# Shaping a minibinder against a putative AlkB protein

The surface covered by this 71-residue minibinder consists largely of target β-strands, with exposed backbone edges and hydrophobic side chains, bordered by a helix and charged loops. The target is the putative alkylated DNA repair protein AlkB, possibly a single domain of it.

Target sequence: MYAVCMFQKSLKHRRVKHFGYEFHYENNTVDKDKPLPGGLPDICNSILEKWLKEGYIKHKPDQLTINQYEPGHGIPAHIDTHSAFEDEIISLSLGSEIVMDFKHPEGVTVQVMLPRRSLLVMTGESRYLWTHGYVL

Starting binder: MIDEVVEVEEDENGEPVIIRARINGVLIIIDLRLPYADLPAVFDDEDEDVSRIARRVGEENNVILELRRRR

Folding the sequences together gives this model.
């Protein structure tokens, strides 16, 4: 069984799996009235409760997207949709280190190397002003 | 490259478990308590050959989790 490759979706150069709510890339929306069965994986709920208690995040996420990219691919610079998601966007790097590119509208680029097991919480300017993307 | 280590939390044995660091002006949290091994279960490993390949790829591969709260 080739569940990872077949299970949810194959997008160009990546595999995607959603928990909690499906994110629709064609129009950048989440259907609030159609939660996915089972919610977030139990391990995610345990970790999120710890992060909330420790103050690293302020609101518990209810949507998870797992992306697995082909080598040399990633996501171009973007801002996560305002209408679909609240202020805190959390990126978790578990497989290998990545370099996330932040781009300011005035042209400045900042590269952030995210080690394995790193939590990045994007709020404020990093969430709404700087675009972010990466190539893996 | 880490510009600055802001805070390190340690366990009872003095081993780091949480590192708050600044990398190129961005504050990140490195949580060494995160279990790497639990993620393979998310990608269904009913086929052992596929699971073995997925674990090896996961160690060298480009897996990013995005956690968000819907409005």
């Amino acid at each position: 069984m080739y569940a990872v490759c077949m299970f949810q979706k194959s997008l160009k150069h990546r595999r995607v799996k959603h928990f909690g709510y499906e994110f629709h890339y064609e129009n950048n929306t989440v259907d609030k009235d159609k939660p996915l069965p089972g919610g977030l994986p139990d391990i995610c709920n345990s970790i999120l409760e710890k992060w909330l208690k420790e103050g690293y995040i302020k609101h518990k996420p209810d949507q998870l997207t797992i992306n697995q990219y082909e080598p040399g691919h990633g996501i171009p610079a973007h801002i996560d949709t305002h209408s679909a998601f609240e202020d805190e966007i959390i990126s978790l790097s578990l497989g290998s280190e990545i370099v996330m590119d932040f781009k300011h509208p005035e042209g400045v680029t900042v590269q952030v190397m995210l080690p394995r097991r790193s939590l990045l919480v994007m709020t404020g300017e990093s969430r709404y002003l700087w675009t972010h993307g990466y190539v893996l | 490259m880490i510009d600055e280590v802001v805070e390190v939390e340690e366990d009872e044995n003095g081993e780091p478990v949480i590192i708050r660091a600044r990398i190129n002006g961005v504050l990140i949290i490195i949580d060494l308590r995160l279990p790497y091994a639990d993620l393979p279960a998310v990608f269904d490993d009913e086929d052992e050959d596929v699971s073995r390949i997925a674990r090896r790829v996961g160690e060298e591969n480009n897996v990013i989790l995005e956690l968000r709260r819907r409005r």

In the starting model, the binder's third strand pairs with the target backbone around Leu119, while its fifth runs between target segments 62–69 and 90–92. All structures and outcomes here come from computational prediction, and none has been tested experimentally. Each variant is made from, and compared with, the best design so far, called the template. Mutations always refer to the binder.

## 1. Glu66Gln + Arg69Leu

This pair leaves the modelled interface about as good as before. Strand residue 66 bonds to target Thr65 through its backbone, which glutamine preserves. Loop residue 69 gives up a salt bridge to target Glu86 and a hydrogen bond to the target Lys60 backbone, and instead rests against target His59, Asp62 and Glu86. Binder Arg71 picks up the salt bridge, which may offset the loss. The template is unchanged.

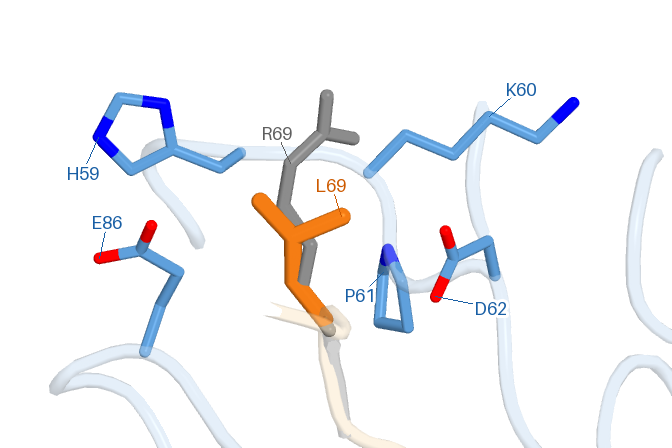
Arg69Leu near target His59, Asp62 and Glu86, with the old side chain gray, the new one orange and target residues blue. Here and below, any dashes link polar atoms that lie close in one sampled model; the text follows the consensus of the predictions, so the two can differ.

## 2. Ile30Gln + Val50Phe

The computed effect is neutral. On the third strand, glutamine keeps isoleucine's contact with target Pro115 and trades that with Ser118 for a hydrogen bond to the Arg116 backbone. In the helix, valine had no lasting partner, whereas phenylalanine reaches target Arg15 and Gln68. These new contacts bring no net gain, and neither mutation is kept.

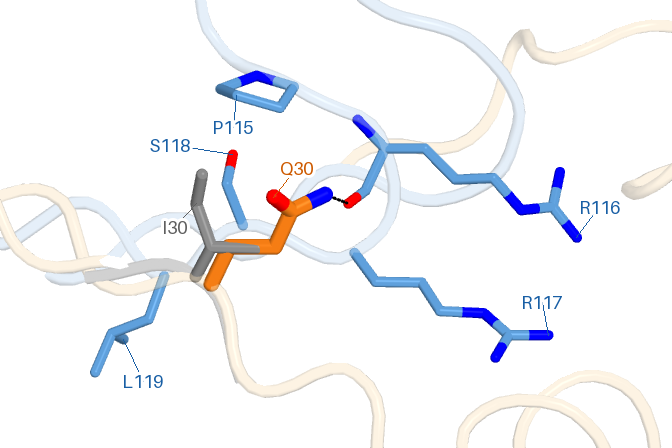
Ile30Gln beside target Pro115, Arg116 and Ser118.

## 3. Asn24Ser + Leu65Ile

With these mutations, the modelled interaction holds steady. Loop residue 24 leaves target Val110 and the Gln111 backbone for Trp130. On the fifth strand, isoleucine meets the same target residues as leucine (Leu64, Ile66, Leu92 and Leu94), suggesting that this hydrophobic patch accepts either shape. The template stays.

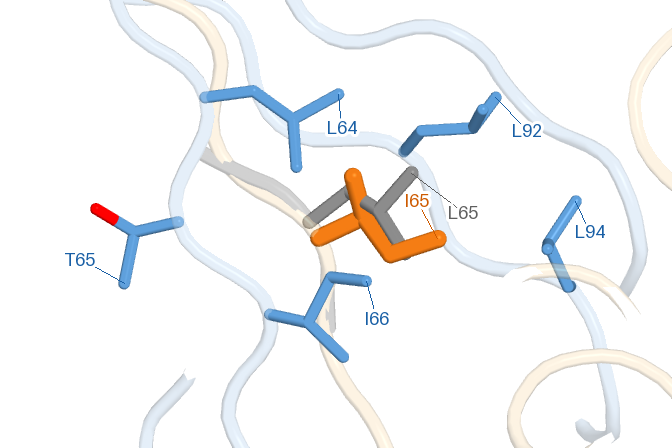
Leu65Ile among target Leu64, Ile66, Leu92 and Leu94.

## 4. Ile28Val + Asn61Asp

Little changes in the predicted strength of binding. Although smaller, valine on the third strand retains contact with target Leu120 and adds Leu114. Loop residue 61 only grazes target Gly95 and Ser96 in either form, so its new charge probably has little to act on. Both mutations are set aside.

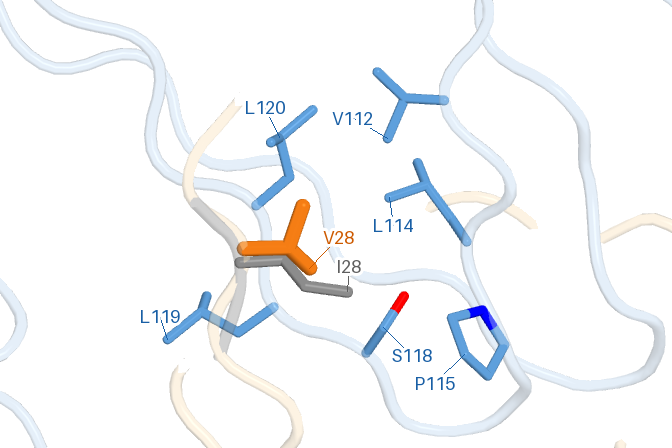
Ile28Val near target Leu114 and Leu120.

## 5. Ile18Thr + Arg69Leu

The modelled interface neither improves nor deteriorates. Threonine, β-branched like isoleucine, keeps the second strand against target Tyr56. Leu69 repeats its exchange of polar side-chain bonds for contact with target His59 and Asp62, while its backbone stays bonded to Glu86. The starting design remains the template.

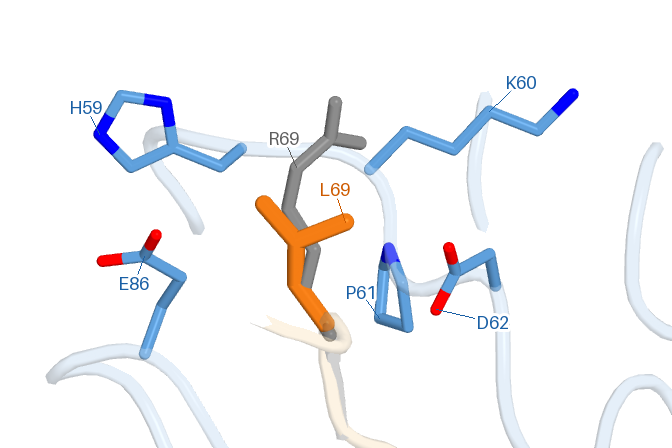
Arg69Leu beside target Lys60, Asp62 and Glu86.

## 6. Arg33Val + Asn62Leu

This combination is computed to be neutral and is not adopted. Loop residue 33 loses its salt bridge to target Glu54. Leu62, just before the fifth strand, keeps the backbone bond to target Tyr69 and adds side-chain contact with Tyr69, Ser96, Ile98, Tyr134 and Leu136. However, binder Ile64 lets go of target Ile98 and Leu136, so the hydrophobic contact may simply have changed hands.

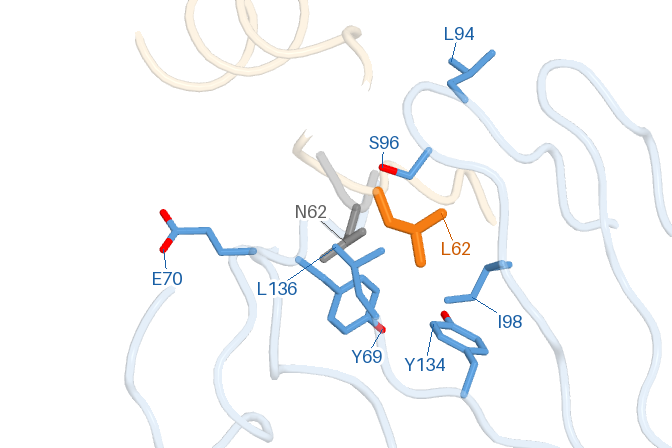
Asn62Leu among target Tyr69, Ile98, Tyr134 and Leu136.

## 7. Glu9Ile + Arg33Lys

No appreciable change in the modelled interaction follows. Isoleucine on the first strand cannot make glutamate's hydrogen bond to target Tyr56. Lys33 keeps the positive charge but loses the salt bridge to target Glu54 and finds no stable partner. Both polar links seem dispensable, although a new salt bridge from binder Asp31 to target Lys50 may compensate. The template stands.

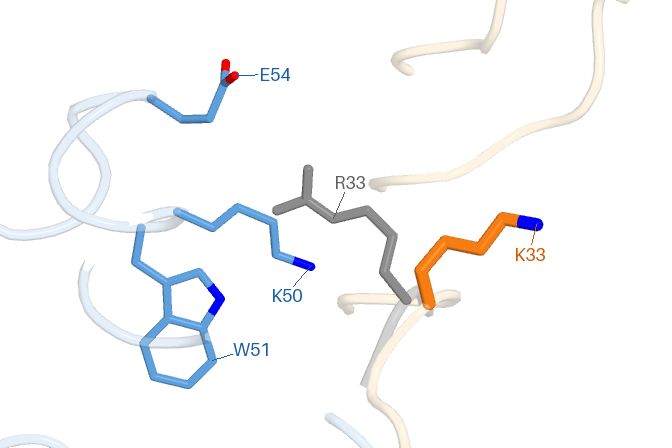
Arg33Lys near target Lys50, Trp51 and Glu54.

## 8. Ile23Phe + Ile28Val

The variant is predicted to bind about as well as the template, which is retained. The larger ring on the second strand extends the contact from target Val112 to Met113, and Val28 again meets target Leu114 and Leu120. This hydrophobic face appears to tolerate changes in size without rewarding them.

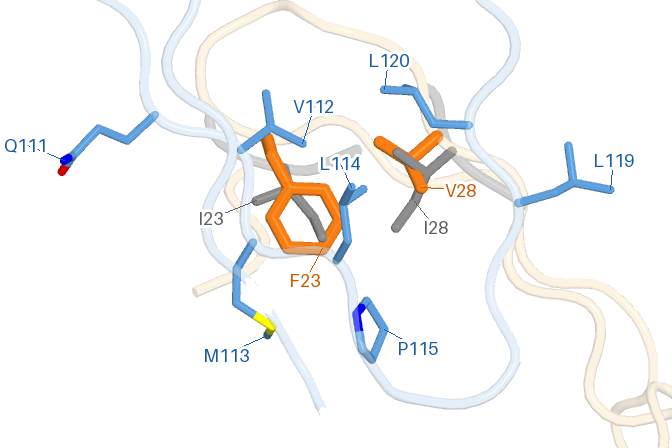
Ile23Phe and Ile28Val along target Val112, Met113, Leu114 and Leu120.

## 9. Ile23Leu + Ile64Met

Here the computed outcome is essentially unchanged. Leu23 adds target Phe102 and Val110 to its contact with Val112. On the fifth strand, flexible methionine keeps the backbone bond to target Asn67 and the contacts with Ile98 and Tyr134, exchanging Leu136 for Ser91 and Ser93. Both side chains remain nonpolar, which may explain the tolerance. Neither is carried forward.

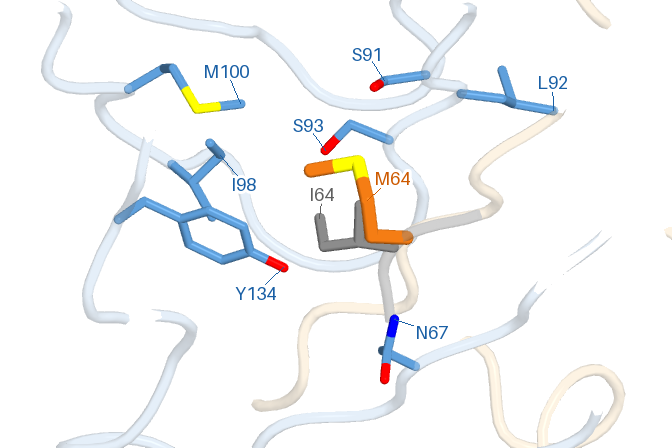
Ile64Met near target Ser91, Ser93, Ile98 and Tyr134.

## 10. Arg20Glu + Asn62Ile

The modelled interface stays level with the template's. Residue 20 on the second strand only brushes target Tyr56, so reversing its charge probably matters little. Ile62, much like leucine earlier, settles against target Tyr69, Ser96, Ile98 and Leu136, while binder Ile64 again loses Leu136. The pair is dropped.

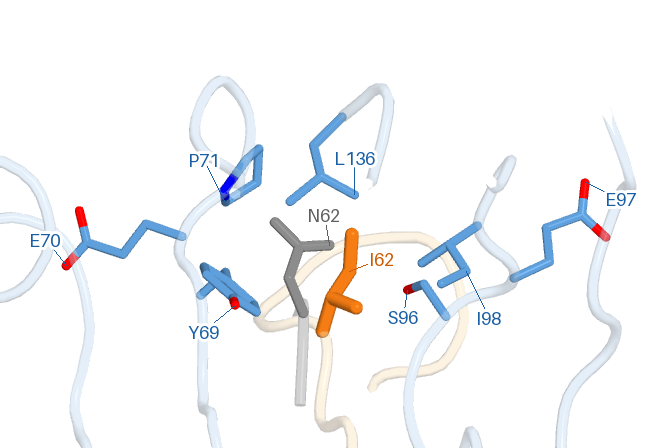
Asn62Ile beside target Tyr69, Ser96, Ile98 and Leu136.

## 11. Tyr36Trp + Arg71Leu

These mutations are computed to be neither favorable nor unfavorable. Loop residue 36 moves from target Leu94 to Arg116 and Arg117. The terminal leucine stays against target residues 83–86 and bonded to the Ala84 backbone, but loses arginine's salt bridge to Asp87 and its side-chain hydrogen bonds, including that to Tyr128. It also removes a positive charge near target Arg127, which may soften the loss. The template is unchanged.

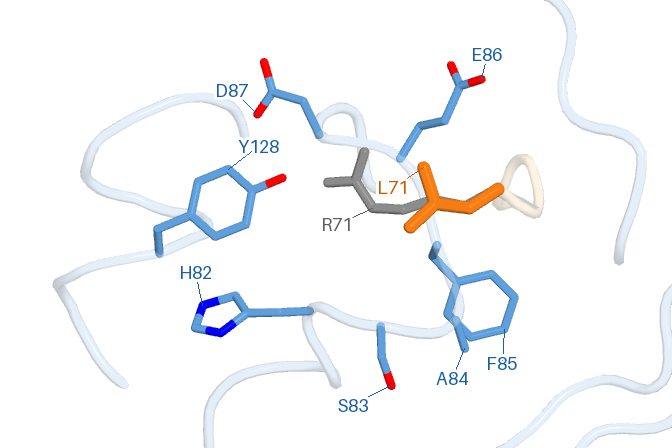
Arg71Leu along target Ala84, Glu86, Asp87 and Tyr128.

## 12. Tyr36Glu + Pro40Ile

The modelled interaction gets much stronger. Glu36 preserves tyrosine's contact with target Leu94, and its carboxylate suits the neighboring loops: the residue gains a hydrogen bond to the Gly95 backbone and a salt bridge to Arg116. Pro40 had no consistent partner, whereas Ile40 also meets target Leu94, and binder Leu39 now reaches target Ile43 and Ile47.

Replacing proline also restores a backbone NH, which plausibly suits the fourth strand. The gain cannot be assigned to either mutation alone. This variant becomes the template.

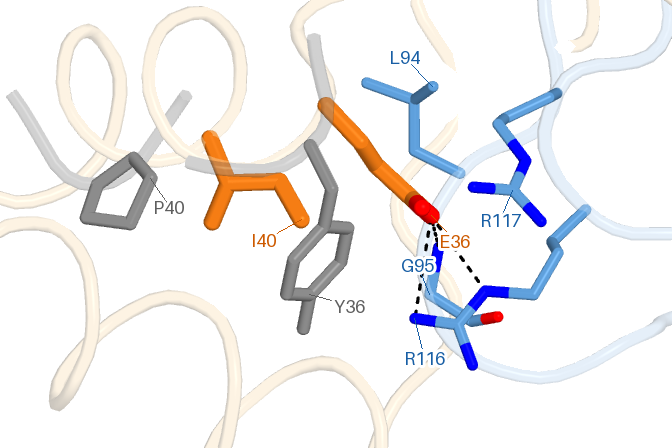
Tyr36Glu and Pro40Ile near target Leu94, Gly95 and Arg116.

## 13. Leu67Lys + Arg68Tyr

The modelled interface deteriorates sharply, and the binder changes position. On the fifth strand, Leu67 sat among target Leu48, Pro61, Leu64 and Ile90, while Arg68 formed a salt bridge with target Asp80 and lay against Phe85 and Ile89. These contacts vanish, along with both residues' backbone bonds. Lys67 has no steady partner, and Tyr68 ends up at target Pro115.

Putting a charge in a hydrophobic pocket is a likely cause, but the loss of arginine could matter as much. The template keeps Leu67 and Arg68.

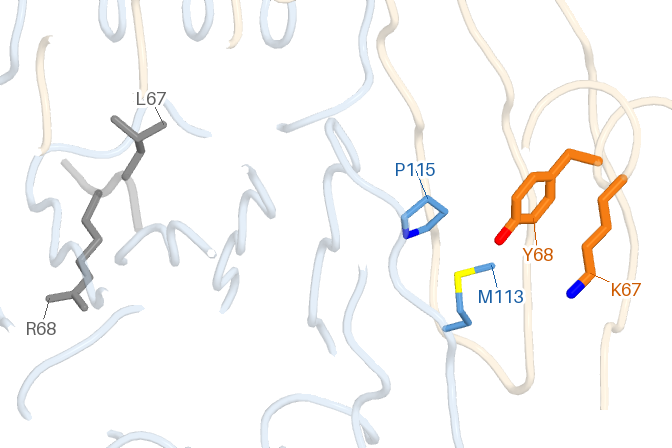
Leu67Lys and Arg68Tyr with target Met113 and Pro115, the old binder overlaid on the new pose.

## 14. Asp38Tyr + Arg69Leu

This pair is computed to be strongly favorable, and the binder settles differently. Asp38, on the fourth strand, lay against target Ile43, whereas Tyr38 only skims target Val121, Met122 and Ser126. Leu69 gives up arginine's salt bridge but keeps the backbone bond to target Glu86 and touches Asp62.

These local contacts hardly explain the gain, but the wider rearrangement may. The fourth strand replaces the third as partner to target residues 117–121, binder Leu34 reaches target Phe102, Val110 and Val112, and the binder helix covers target Ile43 and Ile47. Arg69Leu appeared earlier in neutral pairs, which hints at a role for position 38 without isolating it. Both mutations enter the template.

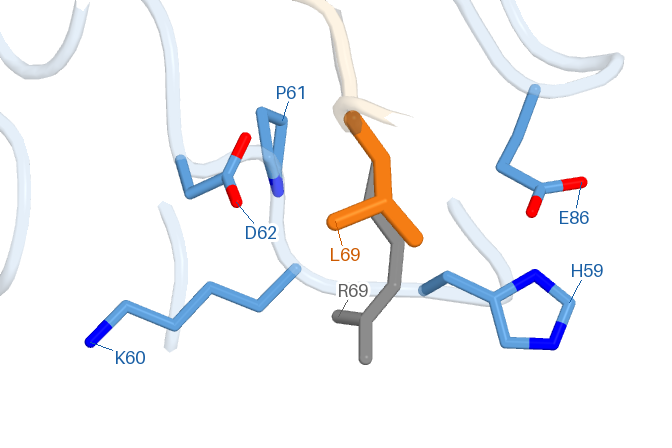
Arg69Leu next to target Asp62 and Glu86.

## 15. Leu34Tyr + Val63Ile

The modelled interaction gets weaker. Loop residue 34 leaves the hydrophobic cluster of target Phe102, Val110 and Val112 for Trp130, and neighboring binder Arg33 loses its hold on target Val110 and Gln111. On the fifth strand, Ile63 keeps valine's contacts and adds side-chain contact with target Leu94. A poor fit of the larger, more polar tyrosine is the likelier cause, though it is not tested alone. The template stays.

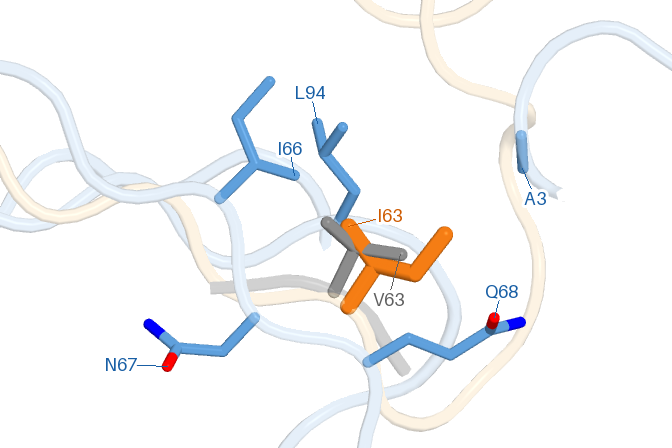
Val63Ile between target Gln68 and Leu94.

## 16. Val42Ala + Leu69Phe

The computed result is about the same as the template's. Alanine on the fourth strand still touches target Pro115. Phe69 adds target Pro61 to the contacts with Asp62 and Glu86 and preserves the backbone bond, suggesting room for a bulkier side chain. Neither mutation is retained.

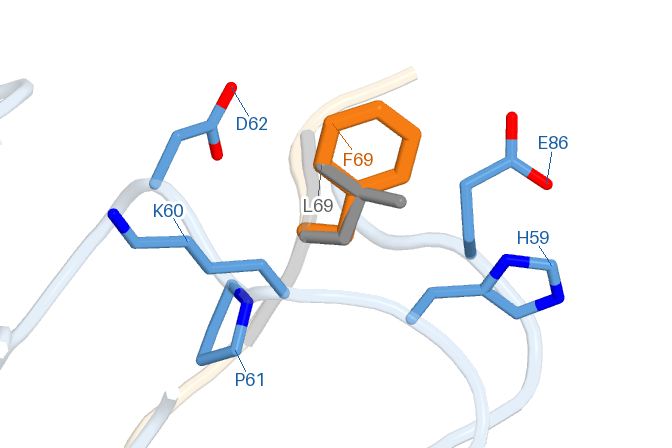
Leu69Phe beside target Pro61, Asp62 and Glu86.

## What this target wants from a binder

The best design is variant 14, carrying Tyr36Glu + Asp38Tyr + Pro40Ile + Arg69Leu. Its interface is confidently predicted and is computed to be far better than the starting one.

Final binder: MIDEVVEVEEDENGEPVIIRARINGVLIIIDLRLPEAYLIAVFDDEDEDVSRIARRVGEENNVILELRLRR

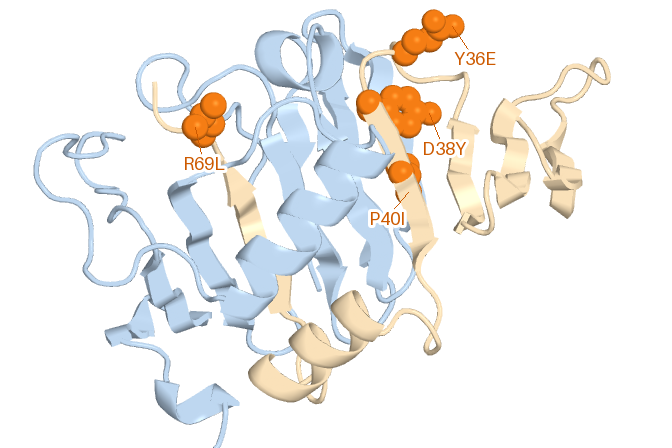
The final complex, with the target pale blue, the binder pale orange and the mutated side chains as orange spheres.

The predictions favor backbone pairing by the binder's fourth and fifth strands, supported by hydrophobic side chains. On the fourth, Leu39, Ile40 and Phe43 cover target Trp51, Tyr56, Leu114 and residues 119–121. On the fifth, aliphatic residues at 65 and 67 fill the patch around target Leu64, Ile90 and Leu92, with Arg68 facing target Asp80. Binder Leu34 suits the cluster at target Phe102, and helical Ile53 meets target Ile43 and Ile47.

At the rim, acidic binder residues 45, 47, 49 and 59 complement target Lys50, Arg116 and Arg117. Position 69 accepts varied side chains while its backbone bond persists. Glu36 and Tyr38 arrive in favorable pairs but make little direct contact in the final model.

The models argue against Lys67 with Tyr68, against Tyr34 with Ile63 and, tentatively, against proline in the fourth strand. Extra side-chain contacts often bring no predicted gain, so a mutation is best judged by how the whole binder sits on the target.